The target was a bacterial glutaredoxin family protein.

Target sequence: MRIRLPRRKPPRPEADPAAGPALTLYRRNGCSLCDQAELVIAPLAARLGFRIERIDIESDDGLLKRYMFEIPVVAYAGRDLLAWPFSEARLEDALHSAIASG

Starting minibinder sequence: SEELERLLKLADEVNEYLQAIGAEELREALKKLMEAAPEEIDEVAEEILEIIDELEEEGGNAEIYQKLKEAIKELAKVVFKVFKKDKKQ

Folding the sequences together gives this model.
Amino acid sequence: MRIRLPRRKPPRPEADPAAGPALTLYRRNGCSLCDQAELVIAPLAARLGFRIERIDIESDDGLLKRYMFEIPVVAYAGRDLLAWPFSEARLEDALHSAIASG
Amino acid sequence: SEELERLLKLADEVNEYLQAIGAEELREALKKLMEAAPEEIDEVAEEILEIIDELEEEGGNAEIYQKLKEAIKELAKVVFKVFKKDKKQ
């Protein structure tokens, strides 16, 4: 029934904002490159329905060592996707690929 | 702490310089420096300085390369203070 009859464009059944996909942005406060990346990431995430989970790398020495010279870094489902700089198109492709895999 | 704040300020400067010159090879070397054992820090820092010298020979803004080299030397000192104290215990 639901598949064959919707004339009013129904929302996706499991498209709950709290349950929607999340990308991870590794960043820190005072990082101007991170602010620049936000200008690319935020509109794309909104358009694709992604939440942004921002992780402050200062919160953990391991994160700091791993990401201090890589931030900003976008990750999905526990895997790094891209490090800045990147275009919106490249980020969109990476996110689509990550969703298909997982 | 004061050393961590200095480390973060240096890292911000280095990252902006790296973006300006587009040196992916330096990012790998910097990761190696962050992970280096205390006795290896000076050697890894020298490797980074050599890469910067090679990039400078290819041309570009000499002032940026000089500032980057100065930042790397200071970074080696600060990394030792922040991470080589026994913080993993």

All structures and binding outcomes here were computed, and none was checked by experiment.

With L8->I and L75->Y made in the starting binder, binding was predicted to be far poorer. Binder L8 had rested against target R28 and E58, and binder L75 against target F69. The variant could not be placed reliably, so neither edit could be singled out, and the starting design remained the baseline.

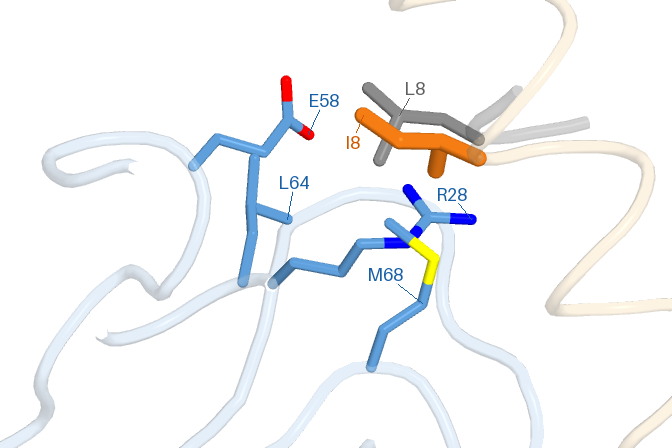
L8->I beside target R28, E58, L64 and M68, with the old side chain gray, the new one orange and target residues blue. Here and below, any dashes link polar atoms that lie close in one sampled model; some don't hold up in repeat predictions, and the text doesn't count them.

Grafting M34->V and V79->I onto the baseline improved its predicted grip. On helix 2, the shorter valine kept methionine's contacts with target K65, M68 and F69, while binder position 79 on helix 4 had no lasting target contact before or after. The contacts did not explain the gain. Both edits were carried forward.

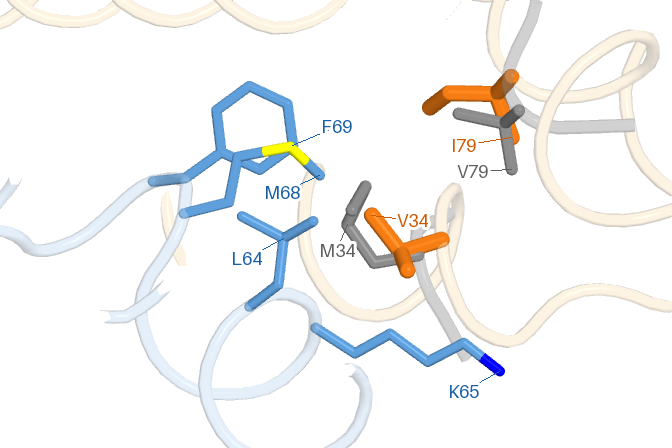
M34->V and V79->I with target L64, K65, M68 and F69.

With L7->I, E16->Q, R27->K and V34->I, the binder was expected to bind worse, and the baseline stood. Binder I7 still met target M68, and binder Q16 added a hydrogen bond to target S32. The lysine traded arginine's hydrogen bond to the target F69 backbone for one to the W84 backbone, while binder position 34 lost target M68. Either change may have contributed.

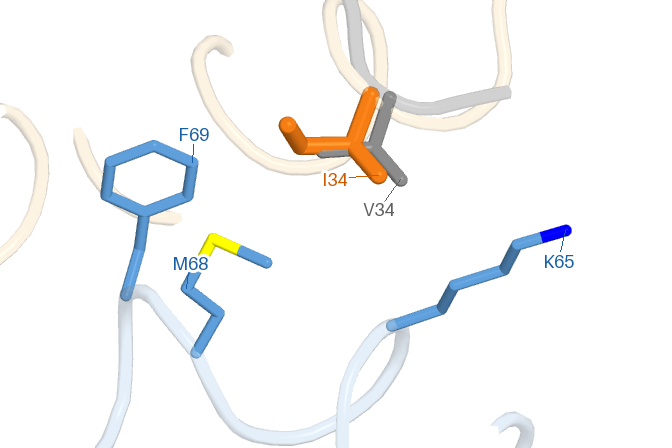
V34->I with target K65, M68 and F69.

The effect of L26->V and G60->P was a large drop in predicted affinity, and the pair was discarded. Neither binder position had been in steady contact with the target, yet no dependable complex emerged. Proline in place of a flexible loop glycine may have disturbed the binder's fold.

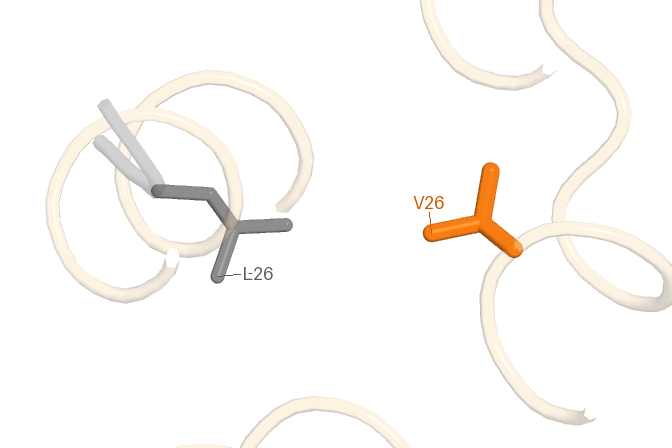
L26->V, with the variant laid onto the earlier design's pose and no target residue near enough to draw.

Once A11->H, E16->P, L75->E and F83->S were made, predicted binding was far poorer, with no trustworthy pose, and the baseline was kept. The original residues had together covered target L33, K65, M68 and F69. Proline could have disrupted helix 1, and the polar replacements probably suited this largely nonpolar surface badly.

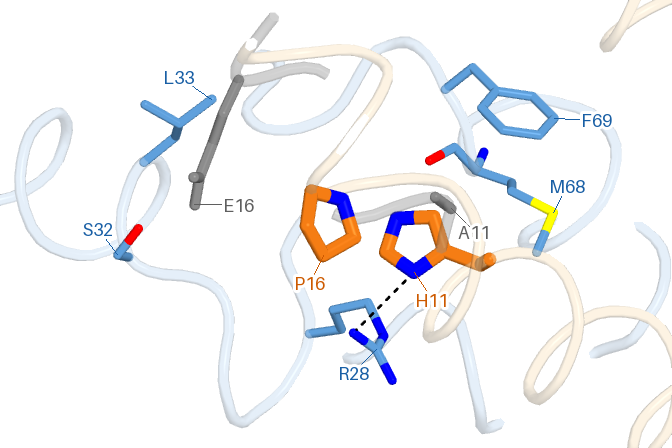
A11->H and E16->P with target R28, S32, L33, M68 and F69.

Adding L7->I and R27->Y to the baseline greatly loosened its modelled grip and left its placement uncertain. Binder L7 had touched target M68, and binder R27 had hydrogen-bonded to the target F69 backbone. A rigid tyrosine may have fitted poorly where arginine had reached in, though its effect was not isolated. Neither edit was kept.

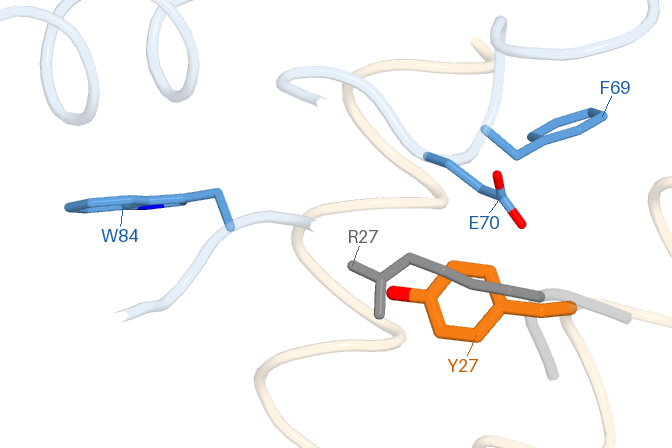
R27->Y with target F69, E70 and W84.

Given A11->L, Q19->V, R27->F and L30->M, the binder was expected to bind about equally well, so the baseline stayed. Binder L11 and M30 preserved the packing around target F69. Valine kept only P85 of glutamine's target partners, L33, W84 and P85, and binder F27 merely grazed target F69. Arginine's backbone hydrogen bond thus seemed dispensable in this combination.

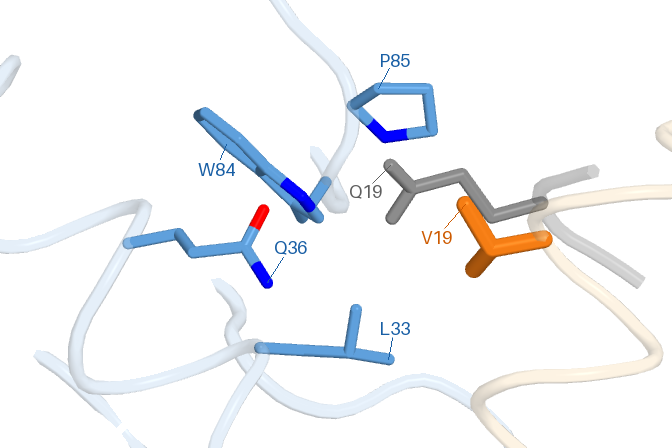
Q19->V with target L33, Q36, W84 and P85.

Together, L7->M, Q19->E, R27->M and V34->T lowered predicted affinity and were set aside. Binder M7 still touched target M68, but binder E19 fell away from the target, and binder positions 15 and 27 lost their hydrogen bonds to the target M68 and F69 backbone. Threonine's new bond to the target K65 backbone apparently did not compensate.

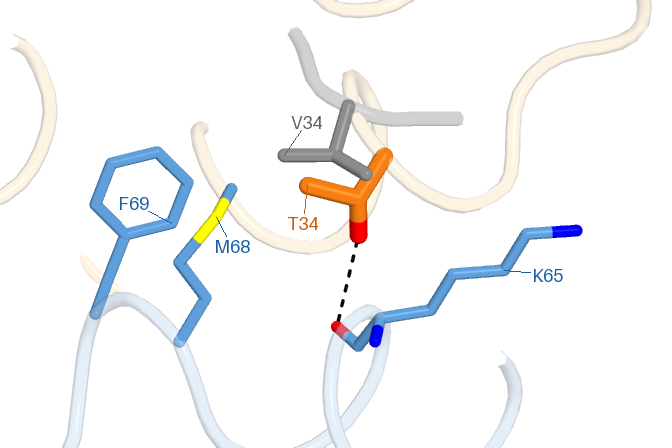
V34->T with target K65, M68 and F69.

With L4->R, Q19->I, L26->V and L55->E, binding was predicted to be better, and all four entered the baseline. Binder position 4 went from brushing target L64 to forming a salt bridge with target D61. Isoleucine gave up glutamine's hydrogen bond and lay against target L33, W84 and P85, a patch suited to a nonpolar side chain. Either change could have helped. Binder positions 26 and 55 stayed off the interface, and the tolerance of V26 here pointed to G60->P as the earlier problem.

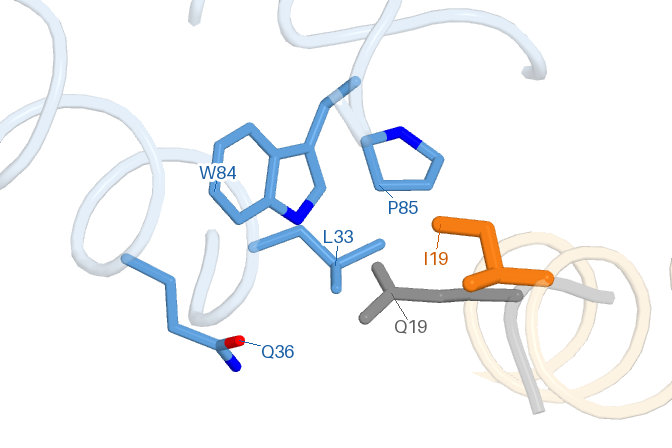
Q19->I with target L33, Q36, W84 and P85.

Grafting E2->K and E35->M onto the baseline tightened its computed grip, and both were retained. Neither position held a steady target contact before or after, so the cause was unclear. Elsewhere, binder K31 settled against target E70, while binder A11 and I19 lost target M68 and W84, respectively. Removing negative charge may have helped indirectly.

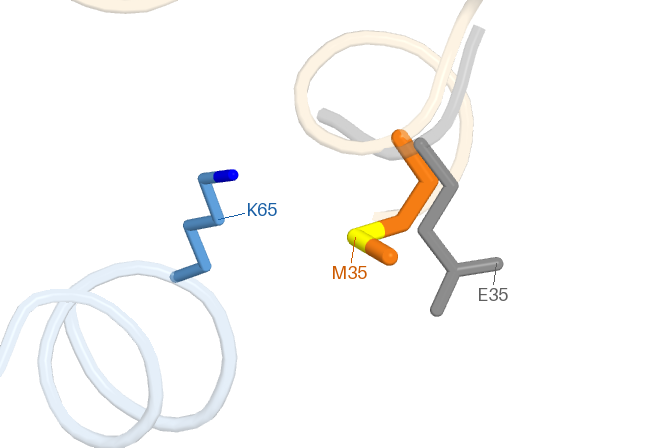
E35->M with target K65.

Carrying N15->Y and I79->V, the binder was expected to bind far worse, and the variant was dropped. Binder N15, on helix 1, had hydrogen-bonded to the target M68 backbone. Tyrosine bonded to the target I71 backbone instead and reached target L33, but binder E16 and I19 lost their hold on target L33 and P85, respectively, suggesting crowding. Valine also gave up the contact that binder I79 had by then formed with target M68.

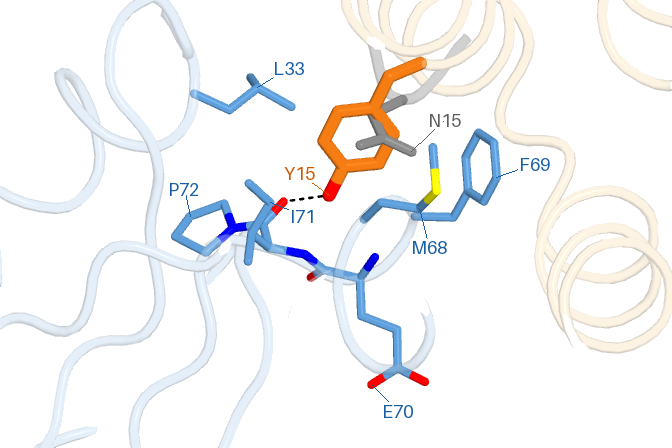
N15->Y with target L33, M68, F69 and I71.

The result of D12->R and V34->E was much lower predicted affinity, with no credible bound arrangement, so the baseline held. Binder D12 had formed a salt bridge with target R28, which an arginine would probably repel. Binder V34 had sat against target K65 and F69, where glutamate risked burying a charge beside an aromatic ring.

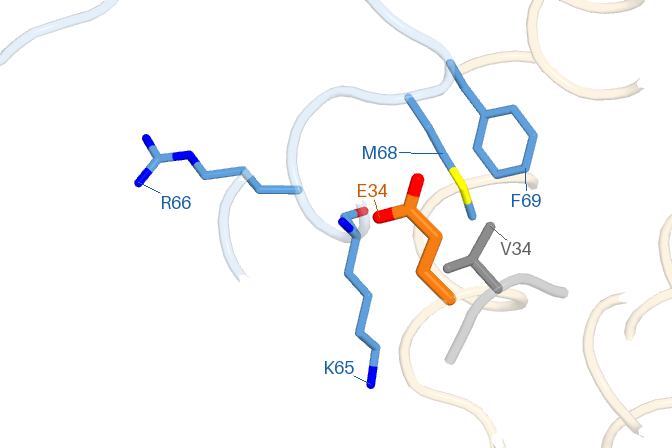
V34->E with target K65, R66, M68 and F69.

When R4->W, A11->Y, V34->W and I79->E were made, modelled binding was far poorer, and none was adopted. The salt bridge to target D61 disappeared, as did the contact between binder position 79 and target M68. The new rings touched target M68 or F69, but the pose shifted, separating binder L7 from target M68 and binder L8 from target E58 and L64. Their combined bulk may have displaced the binder.

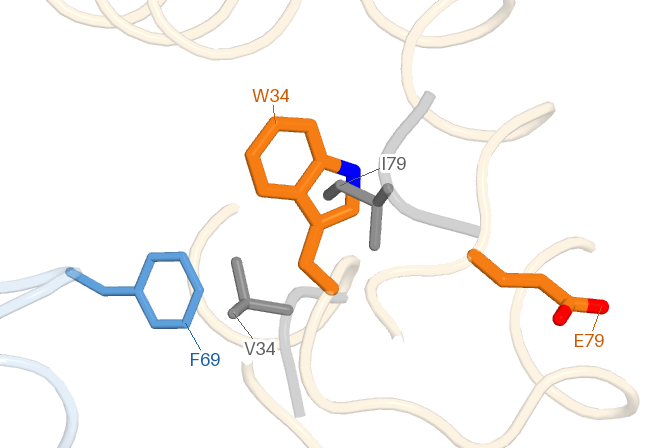
V34->W and I79->E with target F69, the old binder laid onto the new pose.

Putting N15->Y and K31->A into the baseline greatly weakened its predicted grip, and both were discarded. Tyrosine again swapped the backbone bond at target M68 for one at I71, while alanine removed the salt bridge to target E70. Two large losses with different companion edits cast suspicion on tyrosine, despite its broader contacts, although it was never tested alone.

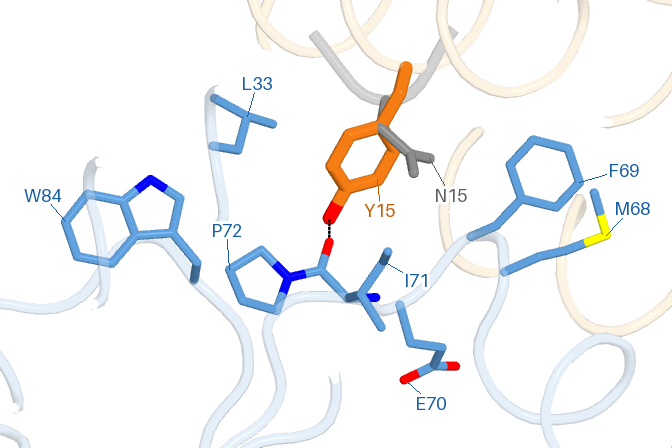
N15->Y with target L33, M68, F69, E70, I71 and W84.

With A11->R and K31->E, the binder was predicted to bind far worse, leaving the baseline unchanged. Arginine gained a salt bridge to target E58 but came close to the positive target R28. Glutamate turned the attraction to target E70 into a meeting of like charges. These repulsions plausibly outweighed the new bridge.

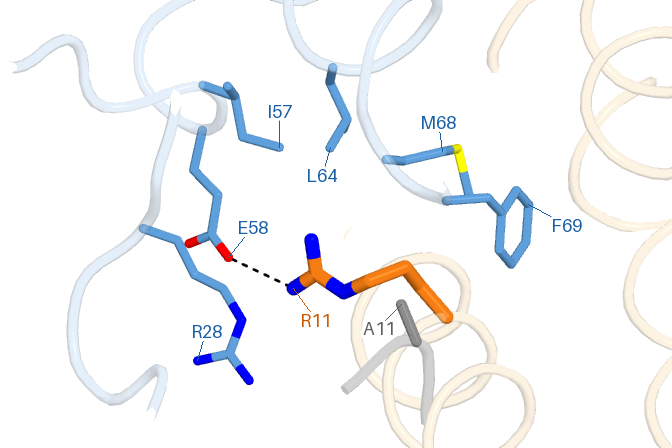
A11->R with target R28, E58, M68 and F69.

The pair L8->F and K31->V reduced computed affinity and was not kept. Phenylalanine met the same target residues as leucine, R28, E58 and L64, whereas valine no longer reached target E70. The missing salt bridge was a plausible cause, consistent with the other edits at binder position 31, though binder V14 also lost target F69.

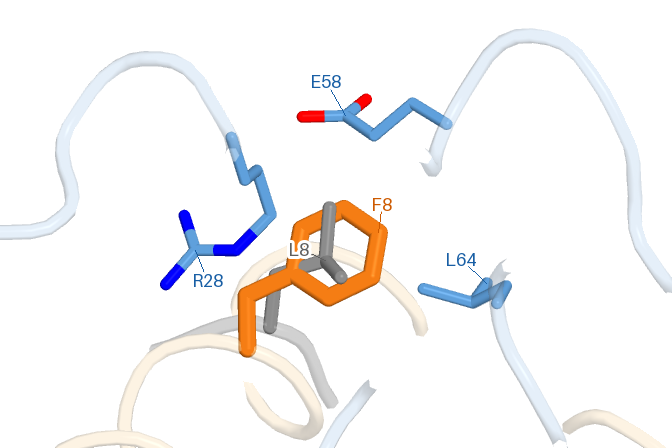
L8->F with target R28, E58 and L64.

After I51->L and Y65->F, binding was predicted to be comparable, and the baseline stayed. These conservative edits, on binder helices 3 and 4, involved no persistent target contact in either form.

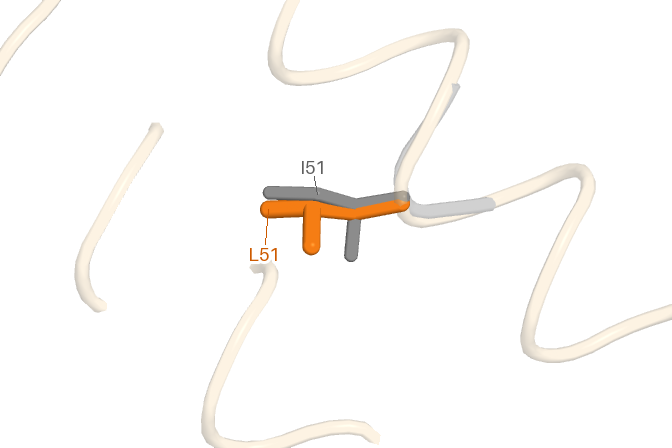
I51->L, with no target residue near enough to draw.

Grafting E16->M and V34->A onto the baseline left its modelled grip about the same, and neither was carried forward. Methionine leaned on target L33 as glutamate had, suggesting that charge mattered little there. Alanine kept target K65 but lost F69, perhaps offset by a new contact between binder M35 and target K65.

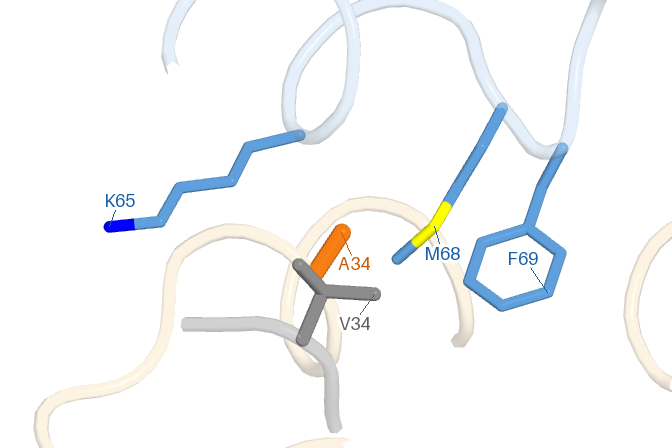
V34->A with target K65, M68 and F69.

With R27->H and L75->Q, the binder was expected to bind worse, and the baseline was retained. Histidine preserved the hydrogen bond to the target F69 backbone, and glutamine still touched that residue, so the contacts offered no clear explanation. A polar amide may have been a poorer neighbor for the ring than leucine.

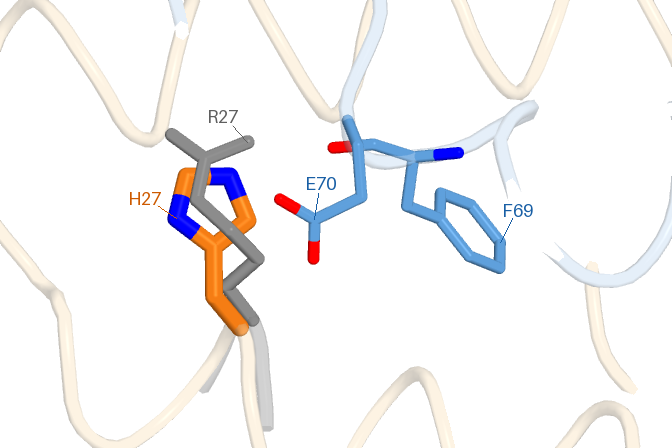
R27->H with target F69 and E70.

The best design overall was the baseline carrying E2->K, L4->R, Q19->I, L26->V, M34->V, E35->M, L55->E and V79->I. It was predicted to bind far better than the start, with a confidently modelled interface.

Final sequence: SKERERLLKLADEVNEYLIAIGAEEVREALKKLVMAAPEEIDEVAEEILEIIDEEEEEGGNAEIYQKLKEAIKELAKVIFKVFKKDKKQ

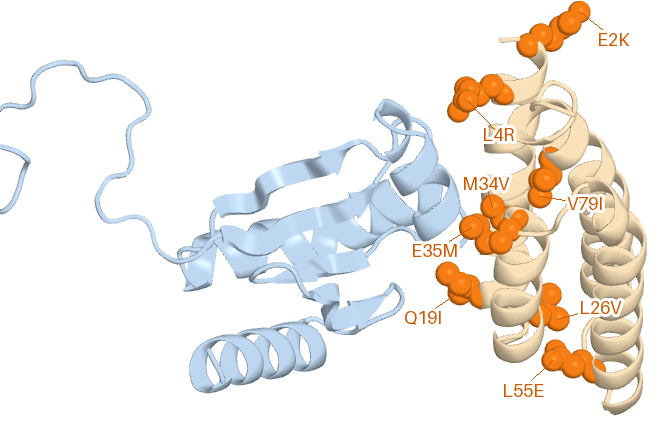
The final complex, with the target pale blue, the binder pale orange and side chains that differ from the start as orange spheres.

The predictions favored a nonpolar cradle around target M68 and F69. Binder A11, V14, L30, V34 and L75 surrounded the ring, binder L7 and I79 met the methionine, and binder L8 and F83 extended the cover to target L64. Small or medium nonpolar side chains suited binder positions 11 and 34, where leucine and alanine, respectively, were also tolerated. Binder I19 supplied a hydrophobic partner for target L33 and P85.

Around that core, the favored designs matched charges, pairing binder R4 with target D61, binder D12 with target R28, and binder K31 with target E70. They also kept the compact binder N15 bonded to the target M68 backbone. Binder R27 bonded to the target F69 backbone, though one comparable variant managed without it.

The predictions disfavored variants with charged or polar replacements in the cradle, several large rings added at once, tyrosine at binder position 15, lost or reversed salt bridges, or proline at binder positions 16 and 60. Because edits always came in groups, each of these preferences remained an inference.